# Designing a minibinder against Pseudomonas lysozyme

The target is a lysozyme from Pseudomonas: MTYTLSKHGLSAIKASEGCKLSAYQDSAGIWTIGYGTTGKVNGQSINRGMAIDEECAERLLRTSLLTFEKDVNRLVKFIGLTQNQYDALVSLIYNIGTTNFSQSTLLKELNKGNVLQAAEQFLAWCKLTDAKTRQKITSAGLLNRRRLERELFLL

The starting binder is: KIRLFLRLYLILVEEIKDLPEDESEGARVSIEKFFKFMVKLFKGEEITEEDIEEMLELARRRGFSEEEIEELERVLEEFREEQEEIRRRQ

Predicted complex (target, then binder):
Amino acid sequence: MTYTLSKHGLSAIKASEGCKLSAYQDSAGIWTIGYGTTGKVNGQSINRGMAIDEECAERLLRTSLLTFEKDVNRLVKFIGLTQNQYDALVSLIYNIGTTNFSQSTLLKELNKGNVLQAAEQFLAWCKLTDAKTRQKITSAGLLNRRRLERELFLL
Amino acid sequence: KIRLFLRLYLILVEEIKDLPEDESEGARVSIEKFFKFMVKLFKGEEITEEDIEEMLELARRRGFSEEEIEELERVLEEFREEQEEIRRRQ
Repeated sequence: MTYTLSKHGLSAIKASEGCKLSAYQDSAGIWTIGYGTTGKVNGQSINRGMAIDEECAERLLRTSLLTFEKDVNRLVKFIGLTQNQYDALVSLIYNIGTTNFSQSTLLKELNKGNVLQAAEQFLAWCKLTDAKTRQKITSAGLLNRRRLERELFLL
Repeated sequence: KIRLFLRLYLILVEEIKDLPEDESEGARVSIEKFFKFMVKLFKGEEITEEDIEEMLELARRRGFSEEEIEELERVLEEFREEQEEIRRRQ
């Protein structure tokens, strides 16, 4: 069965990413706008001084989400996937990327039918590299996002 | 614990889902307040006592019992305390 992201799932991702209507550089120096959009907007590279409205930001988000929706549909072999589970997975993959998701214990457990074990694996994706120490540290924000995604997955 | 917070979120999103845009102004304001809190929570930004009170008010207006409000307050304070604990350890 092929799923698409629900309105509730889209709202959760919007909340998780936050929205900035003026271009800014993220922690890696990458020009970013809207709900985490990078690259180009209407053929123009994102750079200093670019501004968009909320409607444009949502369109950009929906466009980028199509790729991740396809990847979840392709990679998840578990037959019993619910809409809530799908939404949680799309939110996760948008944040951690398709490569990390494809290699995750979460996906392996889910494809074996181990739903509860897969749910616990959301919490594994809560680390980022501290720029000062170069060590992986727990991000409180990521941990809270993973907890919400896990609870949605278990509904 | 986080289930009460998720329940409030789902109620607010459902309010907007079925209303015409021009009739949903109060619901839109409520969800915007919730999204501001979620951004703080997911980015690890400081959660203030005012933020918590605002979330509790949203829940009261949606019929959460006083017992549920107490539990929600505890959950929200635990988010705040956990952020401080993680920050201190790092």

All structures and outcomes here come from computational predictions of the interface, not from measurements.

## 1. What does F35Y/E82Q/I86L do?

Predicted affinity is about the same, so the start remains the working design. On binder helix 2, Tyr35 keeps the old phenylalanine's contact with target Ala15 but loses Ser11. On helix 4, Gln82 trades a salt bridge to target Arg147 for a hydrogen bond and reaches Leu143. Leu86, like isoleucine, rests on target Thr138 and Ala140.

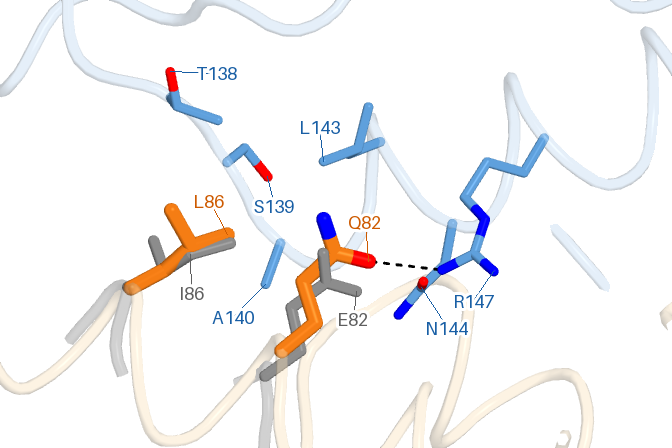
I86L and E82Q near target Thr138, Ala140, Leu143 and Arg147, with old side chains gray, new ones orange and target residues blue. Only one of the repeated predictions is pictured each time, with dashes for its possible hydrogen bonds; the description keeps to bonds found in a majority of the models.

## 2. How does Y9H/L10F/E14D fare?

It ranks far better and becomes the working design. All three mutations lie on binder helix 1. Tyr9 hydrogen-bonded to the backbone of target His8 and Ala12, whereas His9 bonds to Ser11. Leu10 only grazed the target, but the larger Phe10 settles against its His8 and Leu152. Asp14 preserves the hydrogen bond to target His8. Fuller hydrophobic packing may help, although no single mutation can be credited.

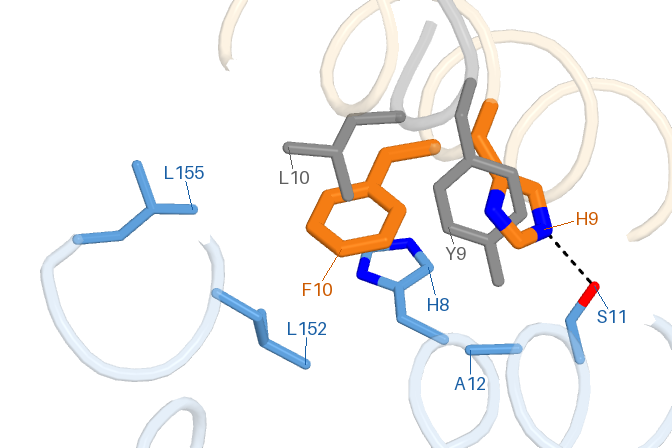
Y9H and L10F near target His8, Ser11, Ala12, Leu152 and Leu155.

## 3. What happens with R3D/M38K/L41M?

The calculation strongly disfavors it and finds no reliable binding arrangement, so it is dropped. Binder Arg3 formed a salt bridge with target Glu151, which an aspartate would be expected to repel. Lys38 puts a charge where methionine touched the target's nonpolar Ala15 and Leu148. Either could be responsible, as could replacing Leu41 beside target Asn144.

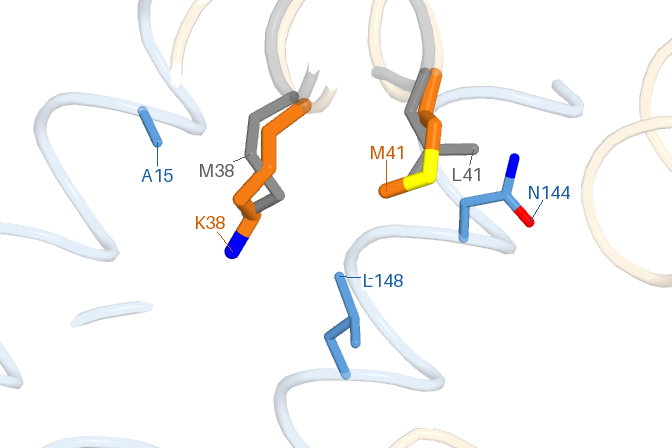
M38K and L41M laid onto the earlier design's pose, near target Ala15, Asn144 and Leu148.

## 4. What about M38V alone?

The ranking hardly moves, and the working design keeps Met38. The shorter valine on helix 2 still touches target Ala15 but no longer reaches Leu148. That longer reach appears dispensable, at least when the side chain stays nonpolar.

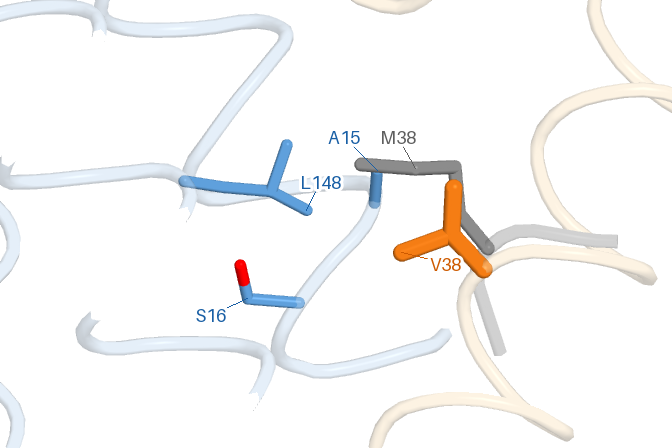
M38V near target Ala15, Ser16 and Leu148.

## 5. How does helix 2 respond to F35W/L41F/F42L?

The predicted effect is negative, and the mutations are set aside. Binder Trp35 adds a hydrogen bond to target Ser11 and contact with Lys14, while Phe41 extends to target Leu148. However, binder Phe42 spanned target Ala15, Ser16, Asn144, Arg145 and Leu148, and leucine loses Ala15 and Leu148. Shrinking this bridge between two target helices may outweigh the gains.

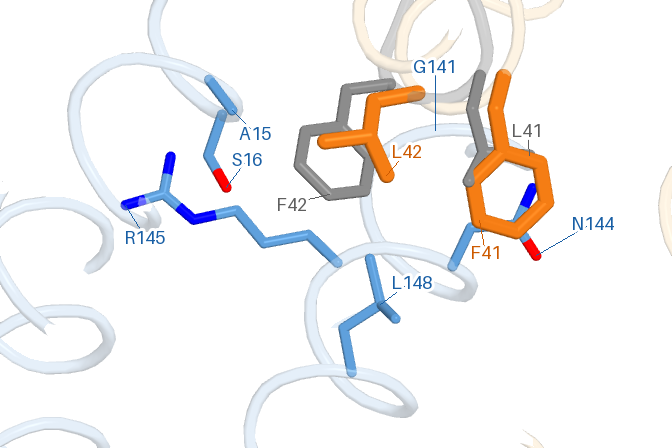
F42L and L41F near target Ala15, Ser16, Asn144, Arg145 and Leu148.

## 6. What follows from R3S/L6D/F10I?

By the model, this design is far less likely to bind, and it is discarded. No dependable placement emerges, so the explanation rests on the old helix 1 contacts. Ser3 cannot form a salt bridge with target Glu151, and Ile10 lacks the ring that met target His8 and Leu152. Asp6 puts a negative charge where leucine lay against target Glu151 and Leu152, probably a poor match for both.

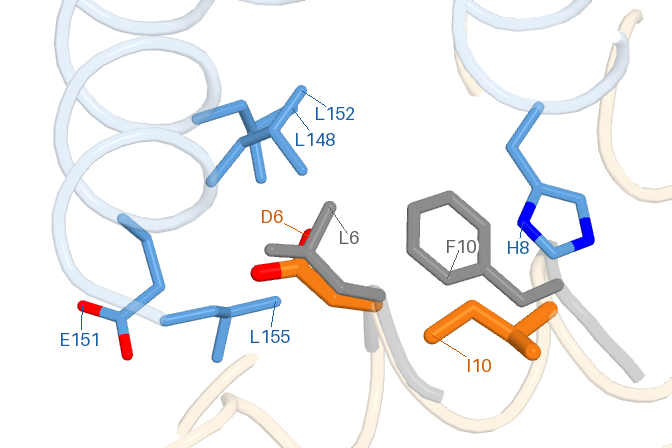
L6D and F10I laid onto the earlier design's pose, near target His8, Glu151 and Leu152.

## 7. What is the effect of I2L?

The calculation has no real preference, so Ile2 stays. At the start of binder helix 1, both residues contact target Arg147, Leu148 and Glu151. They share size and hydrophobicity, and the different branching seems unimportant here.

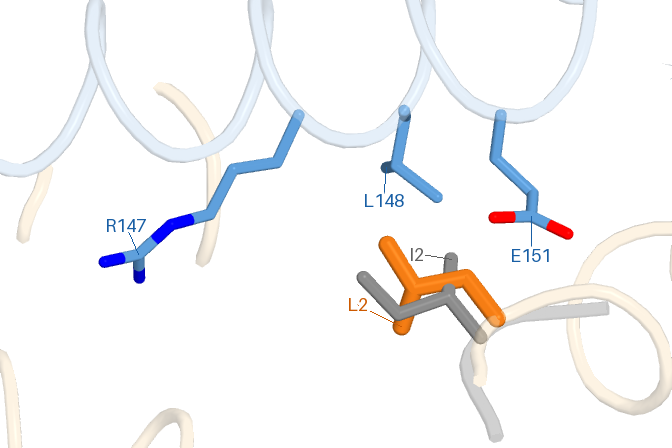
I2L near target Arg147, Leu148 and Glu151.

## 8. Where does H9R lead?

Predicted affinity decreases sharply, with no convincing complex, and His9 is retained. This single mutation removes a compact ring that hydrogen-bonded to target Ser11 and lay against Ala12. A long, charged arginine may be hard to accommodate so close to the target helix. The starting tyrosine, an uncharged ring, did allow a modelled interface.

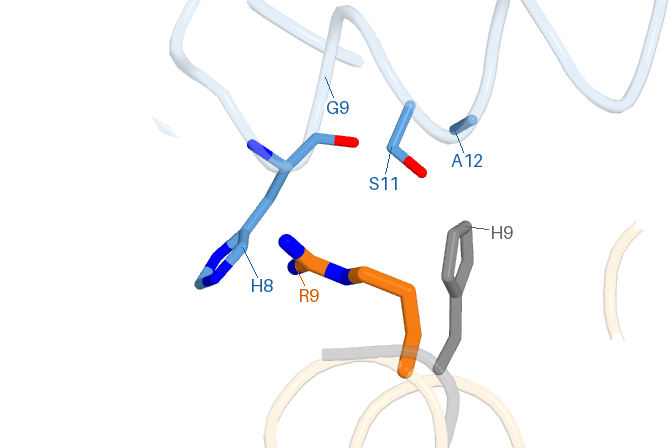
H9R laid onto the earlier design's pose, near target His8, Ser11 and Ala12.

## 9. How does R3L/F10H/G44S compare?

It ranks far worse and is not kept. Binder Leu3 still touches target Leu155 but gives up the salt bridge to Glu151. His10, more polar than phenylalanine, holds target His8 but loses Leu152. In a binder loop, Ser44 gains a hydrogen bond to the backbone of target Gly141, apparently too little to offset the helix 1 losses.

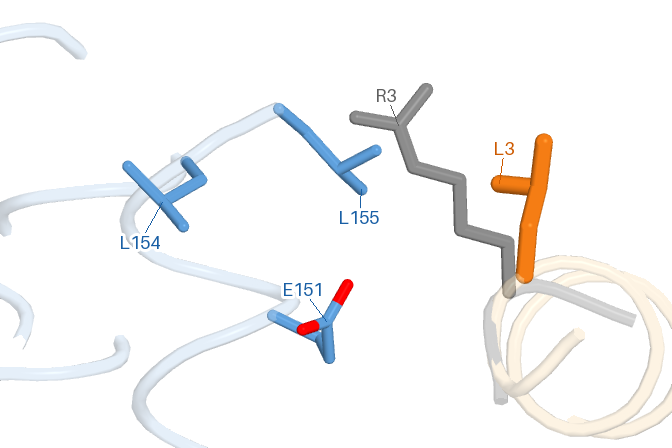
R3L near target Glu151, Leu154 and Leu155.

## 10. What does Q83T change?

Predicted affinity increases, making this the working design. On binder helix 4, threonine keeps glutamine's contact with target Ala140 and adds a hydrogen bond to Asn144. Its short side chain plausibly holds the hydroxyl in place with little flexibility to lose. Packing also shifts: binder Val39 meets target Ala15, and binder Phe79 reaches target Leu148 as Met38 leaves it.

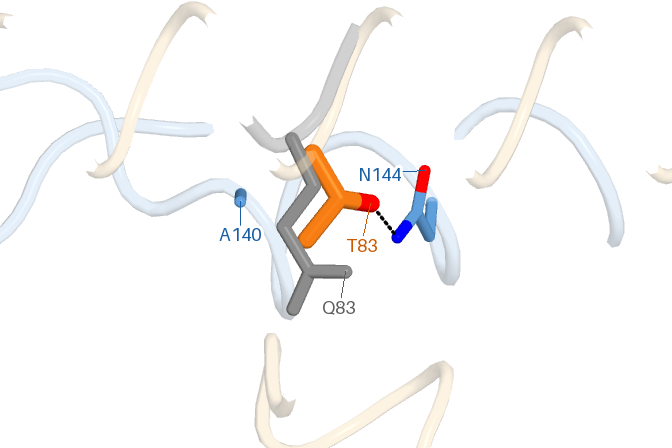
Q83T near target Ala140 and Asn144.

## 11. What comes of F10Y/E82Y/I86T?

The predicted effect is strongly negative, so the working design stands. Binder Tyr10 hydrogen-bonds to target His8 and Asn84 but loses the contact Phe10 now makes with Leu155. Tyr82 lies against target Leu143 and Arg147 without a salt bridge. Thr86 still meets target Thr138 and Ala140, while binder Thr83 slips off Ala140. The new hydrogen bonds may not repay the lost packing and charge pairing.

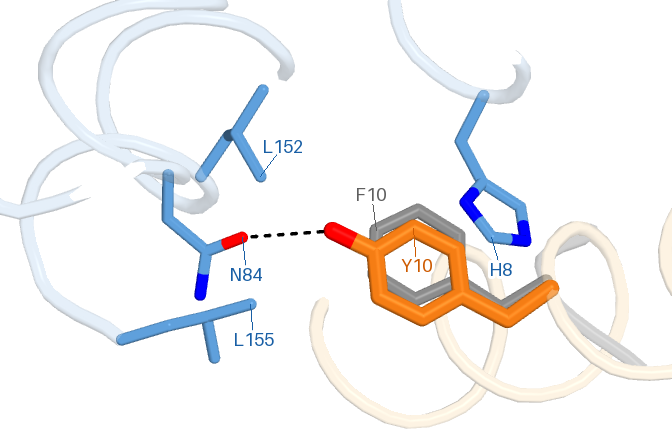
F10Y near target His8, Asn84, Leu152 and Leu155.

## 12. How is H9S/V13Y/Q90W judged?

It is heavily disfavored by the calculation and left behind. Binder Ser9 bonds to target His8 but abandons Ser11 and Ala12. The bulky Tyr13 takes over Ser11, giving up valine's contacts with target Lys7 and His8, and binder Asp14 loses its bond to His8. At the binder's tail, Trp90 keeps target Ile137 but loses the bond to the Thr138 backbone. Disruption at either site could contribute.

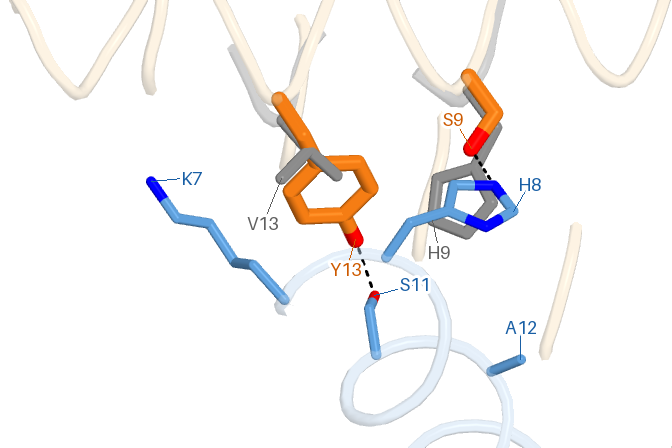
V13Y and H9S near target Lys7, His8, Ser11 and Ala12.

## 13. What does the model make of F42W?

This design is less likely to bind, by the model, so Phe42 remains. Tryptophan touches target Ser16 and Gly141 but loses Ala15, Arg145 and Leu148. Neighboring binder Leu41 also loses its backbone hydrogen bond to target Asn144. The larger ring system probably cannot sit where phenylalanine does. Since leucine also lost contacts here, shape seems to matter more than bulk.

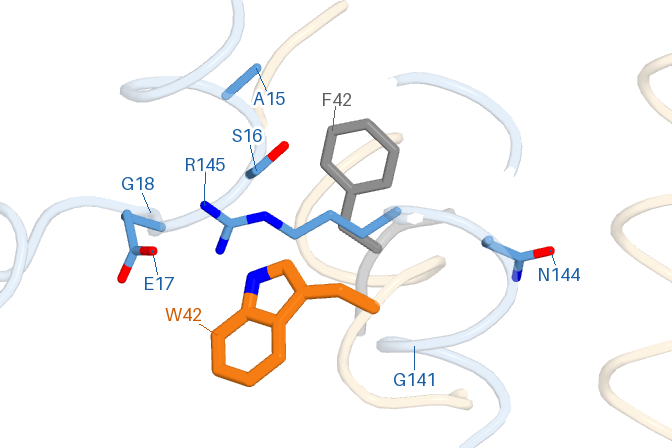
F42W near target Ala15, Ser16, Gly141, Asn144 and Arg145.

## 14. What results from K1E/I31Y/E82D?

The calculation favors it, and it becomes the working design. Binder Ile31 made no lasting target contact, whereas Tyr31 reaches from helix 2 to hydrogen-bond with target Ser11. The shorter Asp82 keeps the salt bridge to target Arg147 and also nestles against it. Position 1 has no steady contact before or after. Elsewhere, binder Asp18 gains a salt bridge to target Lys7. These added polar links may explain the gain, though none is tested alone.

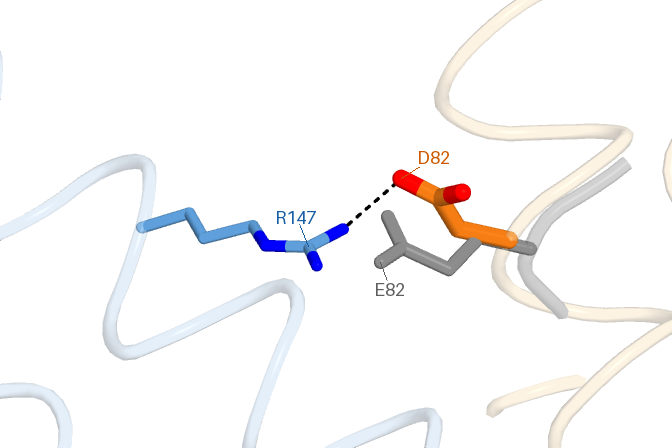
E82D beside target Arg147.

## 15. What is the outcome of E78R?

Predicted affinity is essentially unchanged, and Glu78 stays. Neither side chain at this helix 4 position makes persistent contact with the target, which probably explains why reversing the charge matters so little.

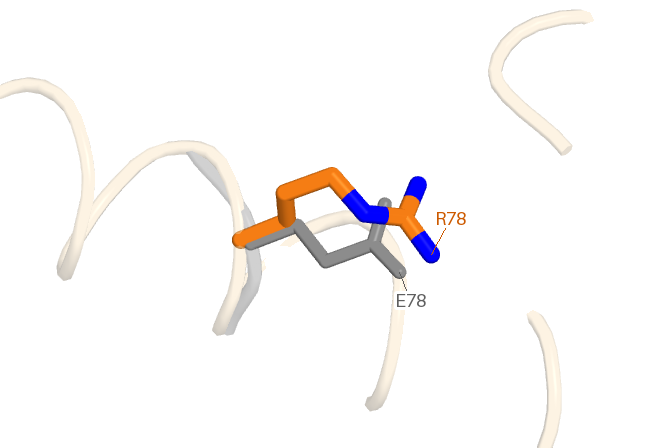
E78R, with no target residue close enough to be drawn.

## What the predictions favor

Design 14 is the best overall. It carries K1E/Y9H/L10F/E14D/I31Y/E82D/Q83T and ranks far better than the start, with a confidently predicted interface.

Its sequence is: EIRLFLRLHFILVDEIKDLPEDESEGARVSYEKFFKFMVKLFKGEEITEEDIEEMLELARRRGFSEEEIEELERVLEEFREDTEEIRRRQ

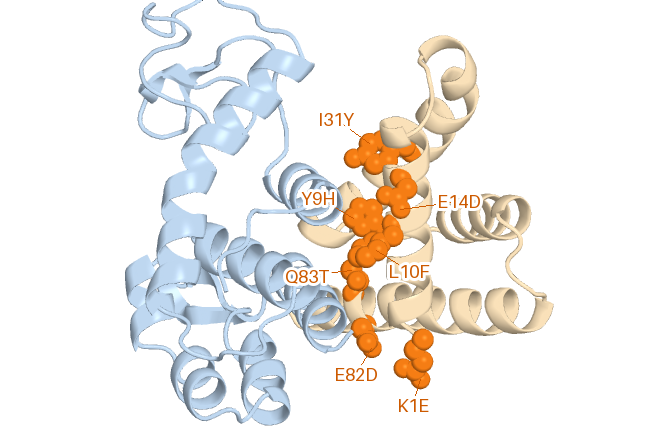
The final complex, with the target pale blue, the binder pale orange and side chains that differ from the start as orange spheres.

On binder helix 1, the predictions favor nonpolar residues at positions 2, 5 and 6 against target Leu148, Glu151 and Leu152. They also favor His9 bonding to target Ser11, Phe10 against target His8 and Leu152, and a small Val13. Acidic Asp14 and Asp18 pair with target Lys7. Every design replacing binder Arg3 ranks far worse, but each carries other mutations, and Arg3 ends up touching target Leu155 without its salt bridge.

On helix 2, the model favors Phe42 bridging target Ala15, Ser16, Arg145 and Leu148, with methionine or valine at position 38 and Tyr31 reaching target Ser11. On helix 4, it favors short polar side chains: Thr83 for target Asn144 and Asp82 for target Arg147. Isoleucine or leucine at position 86 covers target Thr138 and Ala140.

The clearest mutations to avoid are H9R and F42W, each disfavored on its own. Combined mutations also argue, less directly, against charges at binder positions 6 and 38, an acid at 3, and polar rings at 10. Extra hydrogen bonds do not appear to rescue a design that gives up its nonpolar packing.